Interface mutations in a minibinder against a bacterial transketolase-like protein

A histidine on a helix marked one end of the binding site on the target, a bacterial transketolase-like pyrimidine-binding domain-containing protein. The binder, a 74-residue minibinder, faced this site with its third and fourth helices.

Target sequence: MRNAFSKTLTRLAKQNKNLILLTGDLGYTVFEDFLKTHPHRFINMGVAEANMMGVACGLSMQGFIPVVYSIATFATMRGFEQIRTDICVHNANVKIVGTGGGLSYGHAGSTHHALEDIAIMRCLPNMTIICPSDPVQAEMVTEQMIIHKGPVYLRLGKRGEPVIYKKTSKFKIGKGIVLRNGKKAAIIATGNLVHNALLSSTKLEGYGINLTVIDMPTVKPLDKKLVLQLVQRHEFIFTLEEHSIIGGLGSAVAEVIAENPIKKILYFHRFGIPDIFIAKAGSQEFLRKKYNLTPEKISRNIIKLINV

Starting binder sequence: GEEDMEEIERIIREHVRDPELAEELVRAARRAESSNEMARALAEAQRRSGQGSIEFFRAMGRLFRIFFRMLERQ

Backbone model:
């Protein structure tokens, strides 16, 4: 996803002279082409994400489109006060890009595990939150983010994500995507776990379970209409995210379910990181296995929950 | 050019409340040779002044646009 984002941003900056990239002393290998092509529009602010947010807010007031790029924990947590008071209060046209969302930096330990970033950004008025699932969608999301007026949090993985979409695919902010139609059970996934939801659905076919699979790239504003349609057509609703089960996609879906009259028995379960700190570093794959986020673990838990 | 730098200086002196900090930012703006240097000088001035009104942000953004134009002429 990072390379697709960088390549797209470099291309868009040729077409839009107001596009400015700000980084927190990182991304030099990722943005080599941007720096070479647009040297005056690549700004390294050092390890000072709070200062980046204030500068970005000021730039946006003069018609620039500032794109602030850092590691997801740093981009959302170090500058949170400035994101709230400078950017969101003023509805500033600032794009905040967090790389390595979820467990993408698993080996770096808890300081780099972005497990609360969606939750804290979701509570902010005016914020749009987008979690692309693959490199093709990351390109489309980047294009739509630059067109969009107002603050955006774009949550990226790292690299090596499997391709799900074609270049002819469509993306629209605020709309979910039906990847598979099934019966009785649906899974709503976001970001770098959408592929695992698809693989889980393939495994479940072997057990006679036809899982509906939804990609929900926009966590805020949530596609409430799609959620309500899924509730009407299914007995079981699952969510899947590489994030805490608290405050993210699962919470957003739960809010829709709770605030709307539902005259049926509905079973709801969130797949994600439990309400704990991850004490040990490990690869993303190791941590996904430990916290039941692999296709095998997801499918096994769905079978168990359906049969209760 | 020189006219652009004079406008930058006018913006700084009009919108940075502390005169000593304003003159520090003027000197930093004159020395700045890159977008990095200008952006870091603005961030430092904002942090030290505690200013964060919409008028202040508009002024700093305008200053940066003038500076950016000067860089593109090189």
């Amino acid at each position: 996803m990072r390379n697709a984002f960088s390549k797209t941003l470099t291309r868009l900056a040729k077409q839009n002279k107001n596009l400015i990239l700000l980084t927190g002393d990182l991304g030099y290998t990722v943005f080599e082409d941007f720096l070479k092509t647009h040297p005056h529009r690549f700004i390294n602010m050092g390890v000072a994400e709070a200062n980046m947010m204030g500068v970005a807010c000021g730039l946006s007031m003069q018609g620039f489109i500032p794109v602030v790029y850092s590691i997801a924990t740093f981009a959302t947590m170090r500058g949170f006060e400035q994101i709230r008071t400078d950017i969101c209060v003023h509805n500033a046209n600032v794009k905040i890009v967090g790389t390595g969302g979820g467990l993408s930096y698993g080996h770096a330990g808890s300081t780099h595990h972005a497990l609360e970033d969606i939750a804290i950004m979701r509570c902010l008025p005016n914020m749009t939150i987008i979690c692309p699932s693959d490199p093709v969608q990351a390109e489309m999301v980047t294009e739509q983010m630059i067109i969009h007026k107002g603050p955006v949090y774009l949550r990226l993985g790292k690299r090596g994500e499997p391709v799900i979409y074609k270049k002819t695919s469509k993306f629209k902010i605020g709309k979910g995507i039906v990847l598979r139609n099934g019966k009785k059970a649906a899974i709503i996934a976001t970001g770098n776990l959408v592929h695992n939801a698809l693989l889980s659905s393939t495994k479940l076919e072997g057990y006679g379970i036809n899982l509906t699979v939804i990609d929900m790239p926009t966590v805020k504003p949530l596609d409430k209409k799609l959620v309500l349609q899924l509730v009407q057509r299914h007995e079981f609703i699952f969510t899947l995210e590489e994030h805490s089960i608290i405050g993210g996609l699962g919470s957003a879906v739960a809010e829709v379910i709770a605030e709307n009259p539902i005259k049926k028995i509905l079973y709801f379960h969130r797949f994600g990181i439990p309400d704990i700190f991850i004490a040990k570093a490990g690869s993303q794959e190791f941590l996904r296995k430990k916290y039941n986020l692999t296709p095998e673990k997801i499918s096994r838990n769905i079978i168990k929950l359906i049969n209760v | 050019g020189e006219e652009d730098m004079e406008e930058i200086e006018r913006i700084i002196r009009e919108h940075v409340r502390d005169p000593e900090l304003a003159e520090e930012l003027v000197r930093a703006a004159r020395r700045a040779e890159s977008s990095n240097e200008m952006a870091r000088a603005l961030a430092e001035a904002q942090r030290r002044s505690g200013q964060g009104s919409i008028e202040f942000f508009r002024a700093m953004g305008r200053l940066f646009r003038i500076f950016f134009r000067m860089l593109e002429r090189q």

All structures and outcomes described here were computed, and none reflects a measured affinity. Each step mutated the binder and was compared with the best design so far.

Step 1 combined N to Y at position 36 with G to Y at position 52, and predicted affinity fell sharply. In helix 3, N36 had rested against target I43 and N44 and hydrogen-bonded to the N44 backbone, while G52, in a loop, had only grazed target H90. The variant could not be placed reliably on the target, and neither tyrosine could be blamed alone.

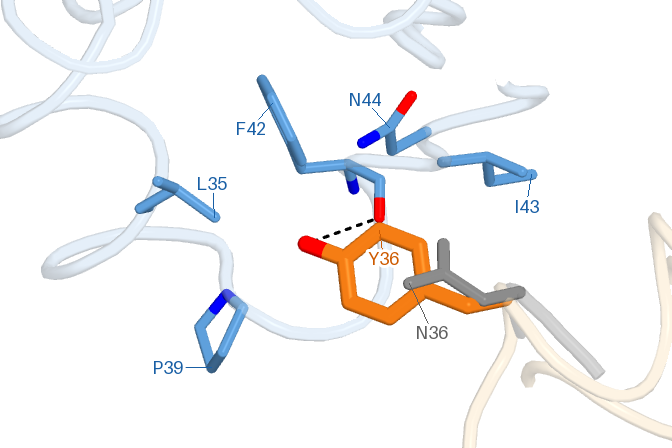
N to Y at position 36 near target F42, I43 and N44, with the old side chain gray, the new one orange and target residues blue. Dashes in these pictures mark polar contacts in a single prediction; only those that persist from model to model count as bonds in the text.

Step 2 paired A to S at position 43 with G to N at position 61 and was predicted to be very harmful. Binder A43 had touched target N51, and G61 in helix 4 had lain close to target G58, L59, Q62 and F64. Asparagine may have lacked room there, but no dependable model resulted, and the two effects were not separated.

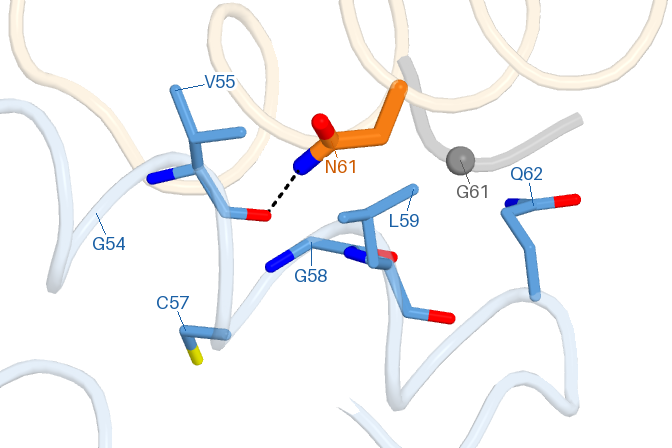
G to N at position 61, with target G58, L59 and Q62.

In step 3, F to N at position 68 lowered predicted affinity. This helix 4 phenylalanine had leaned on target H40 and R41. The new arrangement was uncertain, but a small polar amide probably could not cover the same surface as the ring.

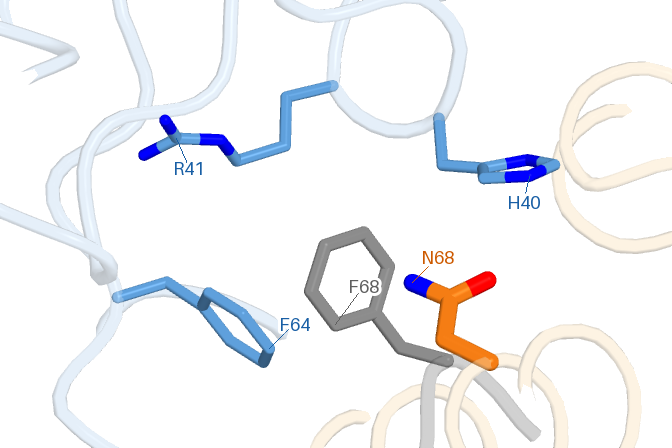
F to N at position 68, with target H40, R41 and F64.

Step 4, R to K at position 40, was predicted to be harmful. From helix 3, the arginine had hydrogen-bonded to the backbone of target N44. Lysine retained the charge, suggesting that arginine's reach or its several hydrogen-bond donors mattered, although the mutant complex was too uncertain to confirm this.

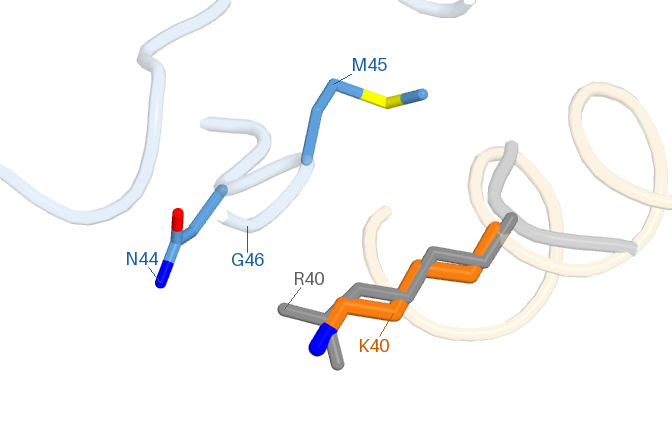
R to K at position 40, with target N44, M45 and G46.

Step 5 introduced S to A at position 35 and F to M at position 57, and predicted affinity fell steeply. Binder S35 had contacted target I43 and hydrogen-bonded to the H40 backbone. Binder F57 had lain across target G54, C57, G58, D86 and H90. A hydroxyl and an aromatic ring were removed together, with no trustworthy structure to apportion the loss.

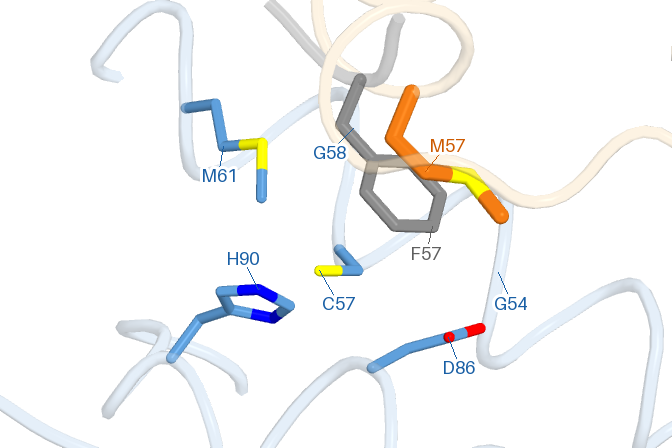
F to M at position 57, with target G54, C57, G58, D86 and H90.

Step 6, F to V at position 57 alone, was predicted to be harmful and left the binder's placement unresolved. Glycines such as target G54 and G58 expose a flat patch of helix that suits a broad ring. Short, branched valine presumably covered less of it.

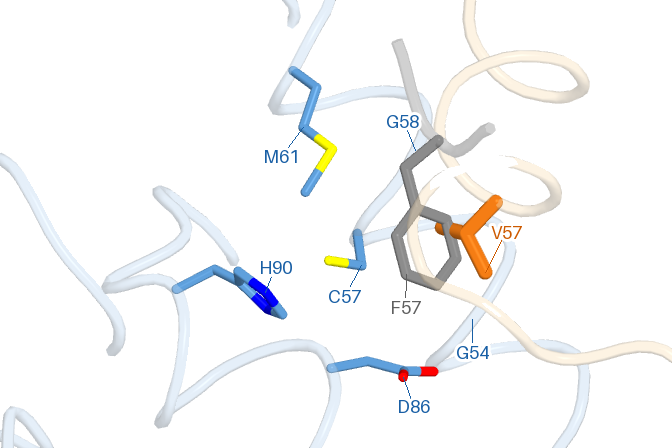
F to V at position 57, with target G54, G58, M61 and H90.

With S to W at position 35 in step 7, predicted affinity fell. No reliable complex emerged. Tryptophan lacked the hydroxyl that probably made serine's bond to the target H40 backbone, and it may also have crowded target I43.

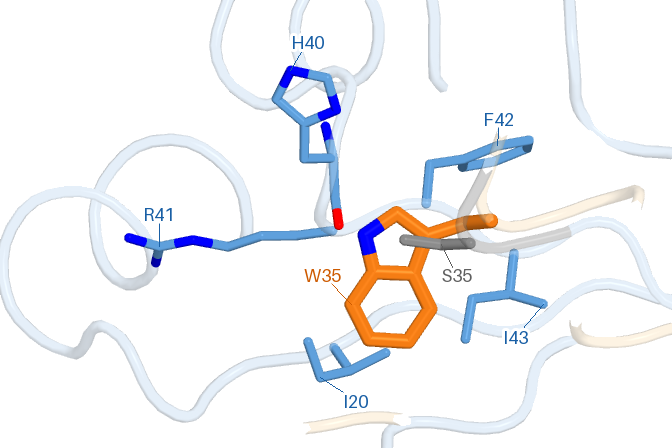
S to W at position 35, with target I20, H40 and I43.

Step 8, L to Y at position 71, was predicted to be harmful. This helix 4 leucine had only brushed target H40, and the tyrosine variant could not be modelled with confidence, so the contacts did not explain the loss.

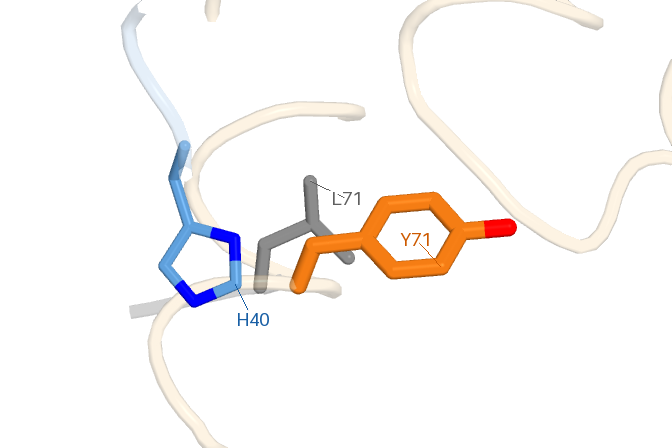
L to Y at position 71, with target H40.

Step 9, L to I at position 71, was predicted to be harmless, leaving the design about level. Isoleucine made fuller contact with target H40 than leucine had, without evident benefit. The starting sequence remained the best design so far.

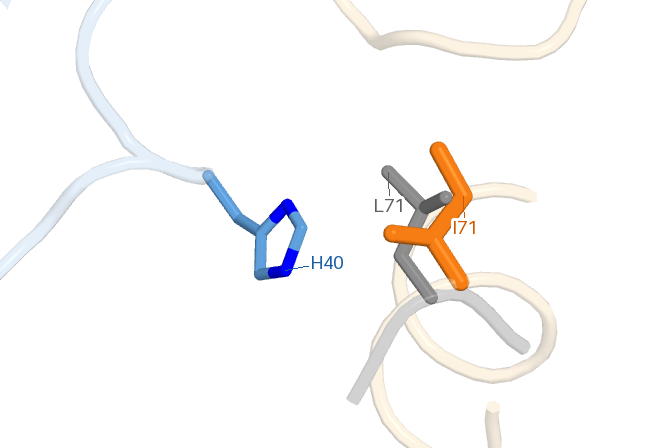
L to I at position 71, with target H40.

In step 10, G to R at position 52 made predicted affinity rise sharply. Where the loop glycine had scarcely reached target H90, arginine formed salt bridges with target E81 and D86 and lay against T85. Pairing a positive side chain with two carboxylates was the likely source of the gain. Elsewhere, binder Q46 gained contact with target V55 and a hydrogen bond to its backbone, while binder A43 drew away from target N51. The mutation was carried forward.

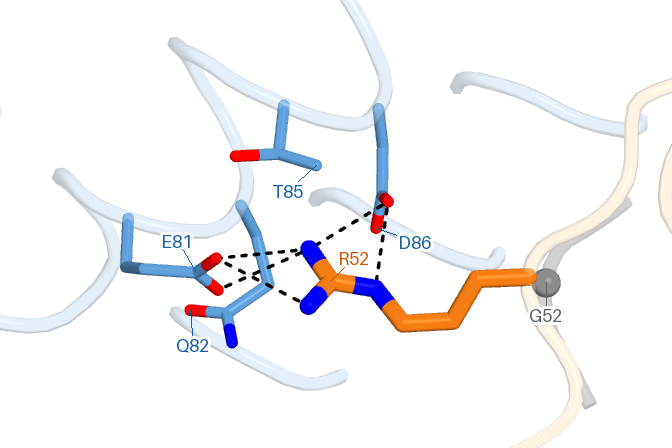
G to R at position 52, with target E81, Q82, T85 and D86.

Step 11, N to E at position 36, was predicted to be helpful and was kept. Glutamate preserved asparagine's contact with target I43 and its hydrogen bond to the N44 backbone. It also packed against N44, which asparagine no longer did in the preceding model, and binder R40 gained contact with target M45. The longer side chain may have fitted more closely along this target strand.

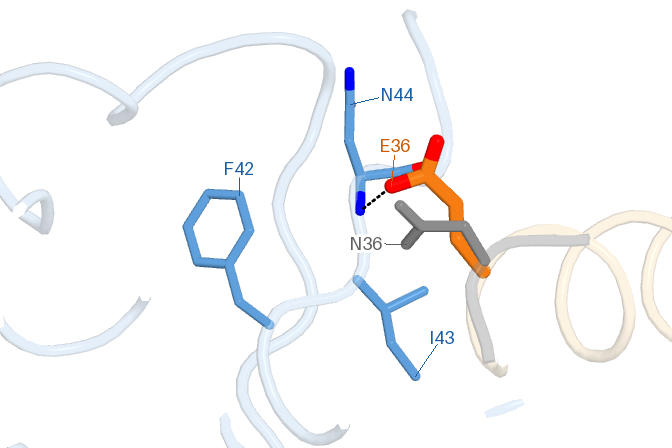
N to E at position 36, with target F42, I43 and N44.

In step 12, R to Y at position 65 lowered predicted affinity. From helix 4, arginine had touched target F64 and hydrogen-bonded to target N18 and the Q62 backbone. Tyrosine rested against Q62 and F64 but made neither bond. Binder R58 also lost its hydrogen bond with target Q62, and binder Q46 its packing against target V55. Aromatic contact apparently could not replace the polar network.

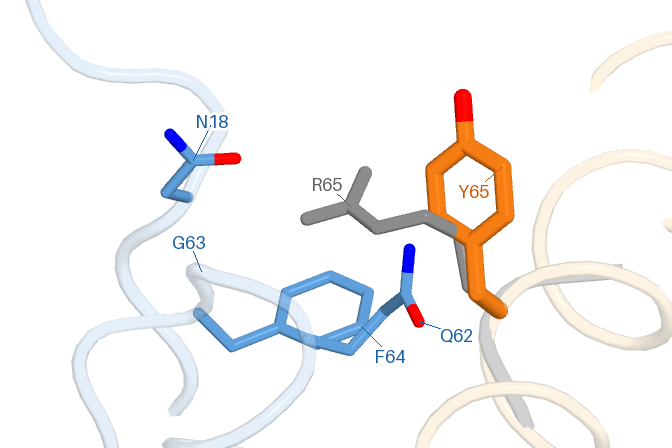
R to Y at position 65, with target N18, Q62 and F64.

Step 13, F to V at position 64, was predicted to be very harmful. The binder's ring had spanned a hydrophobic patch formed by target I43, L59 and F64, whereas valine reached only L59. Binder F68 also parted from target H40 and R41, and binder Q46 stopped packing against target V55. Underfilling this patch seemed to loosen the surrounding interface.

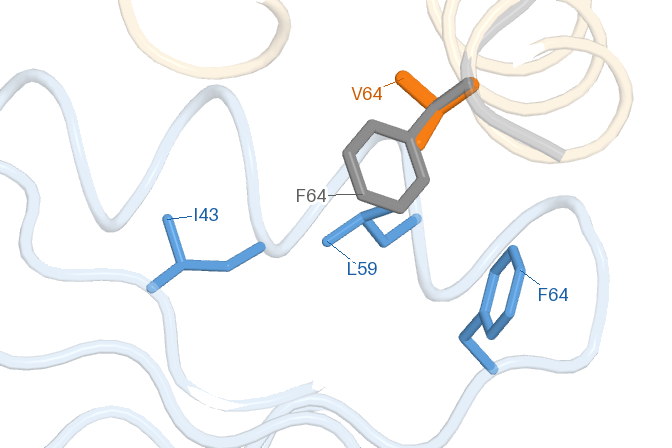
F to V at binder position 64, with target I43, L59 and F64.

Step 14 combined A to G at position 43 with I to R at position 54, and predicted affinity rose. Binder A43 had by then regained contact with target N51, whereas glycine only skimmed N51 and V55. In helix 4, arginine kept isoleucine's contacts with target M61 and H90 and added a hydrogen bond to the H90 backbone. Binder R52 also gained a backbone hydrogen bond with H90, binder Q46 left target V55 to bond with the target G54 backbone, and binder A39 lost a contact with target M45. The added bonds around H90 were a plausible cause, but neither mutation was tested alone. Both were retained.

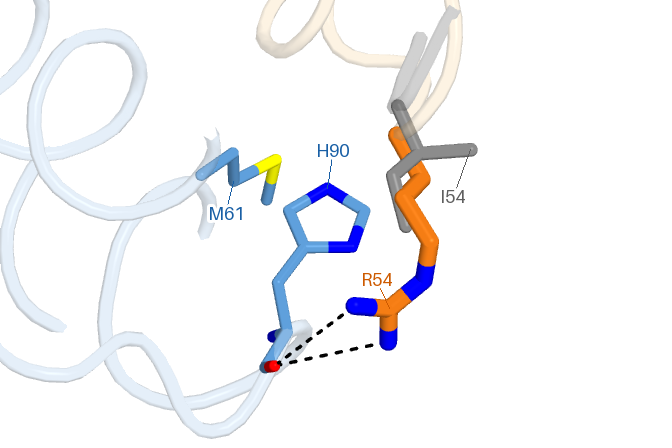
I to R at position 54, with target M61 and H90.

Step 15, A to G at position 39, was predicted to be harmless but brought no gain and was not kept. This helix 3 alanine had touched target I43, while glycine made only marginal contact with target M45 and V55. Binder E36 lost its contact with I43 as well, so these small contacts appeared dispensable.

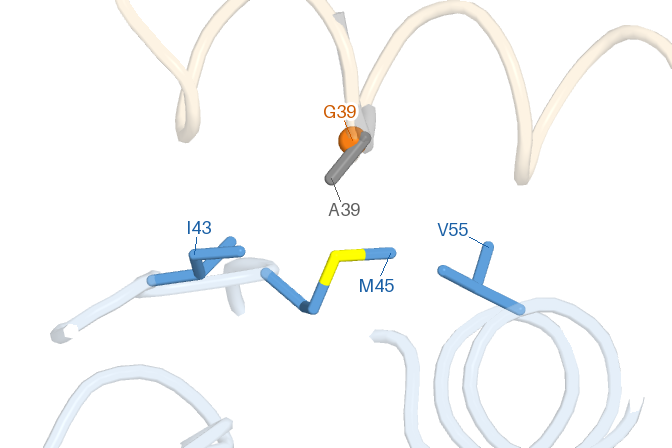
A to G at position 39, with target I43, M45 and V55.

The best design overall came from step 14 and carried E36, G43, R52 and R54. Its predicted affinity was far above that of the start, and its interface was modelled with confidence.

Final binder sequence: GEEDMEEIERIIREHVRDPELAEELVRAARRAESSEEMARALGEAQRRSGQRSREFFRAMGRLFRIFFRMLERQ

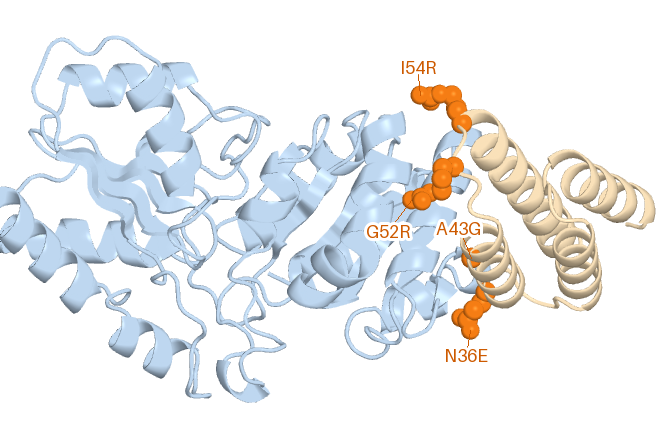
The final complex, with the target pale blue, the binder pale orange and side chains that differ from the start as orange spheres.

Against this target, the predictions favored an aromatic face on binder helix 4: F57 over the glycine-bearing target helix, F64 on the hydrophobic patch around target I43 and L59, and F68 beside target H40 and R41. They strongly favored arginine at binder position 52, within reach of target E81 and D86. They also favored polar binder residues able to bond to the target backbone, namely serine at 35, glutamate at 36, and arginine at 40 and 65. Arginine at 54 was supported only together with glycine at 43, while glycine at 39 and isoleucine at 71 were tolerated. The predictions argued against shrinking the three phenylalanines, using lysine at 40, or placing large aromatic side chains at 35, 65 or 71.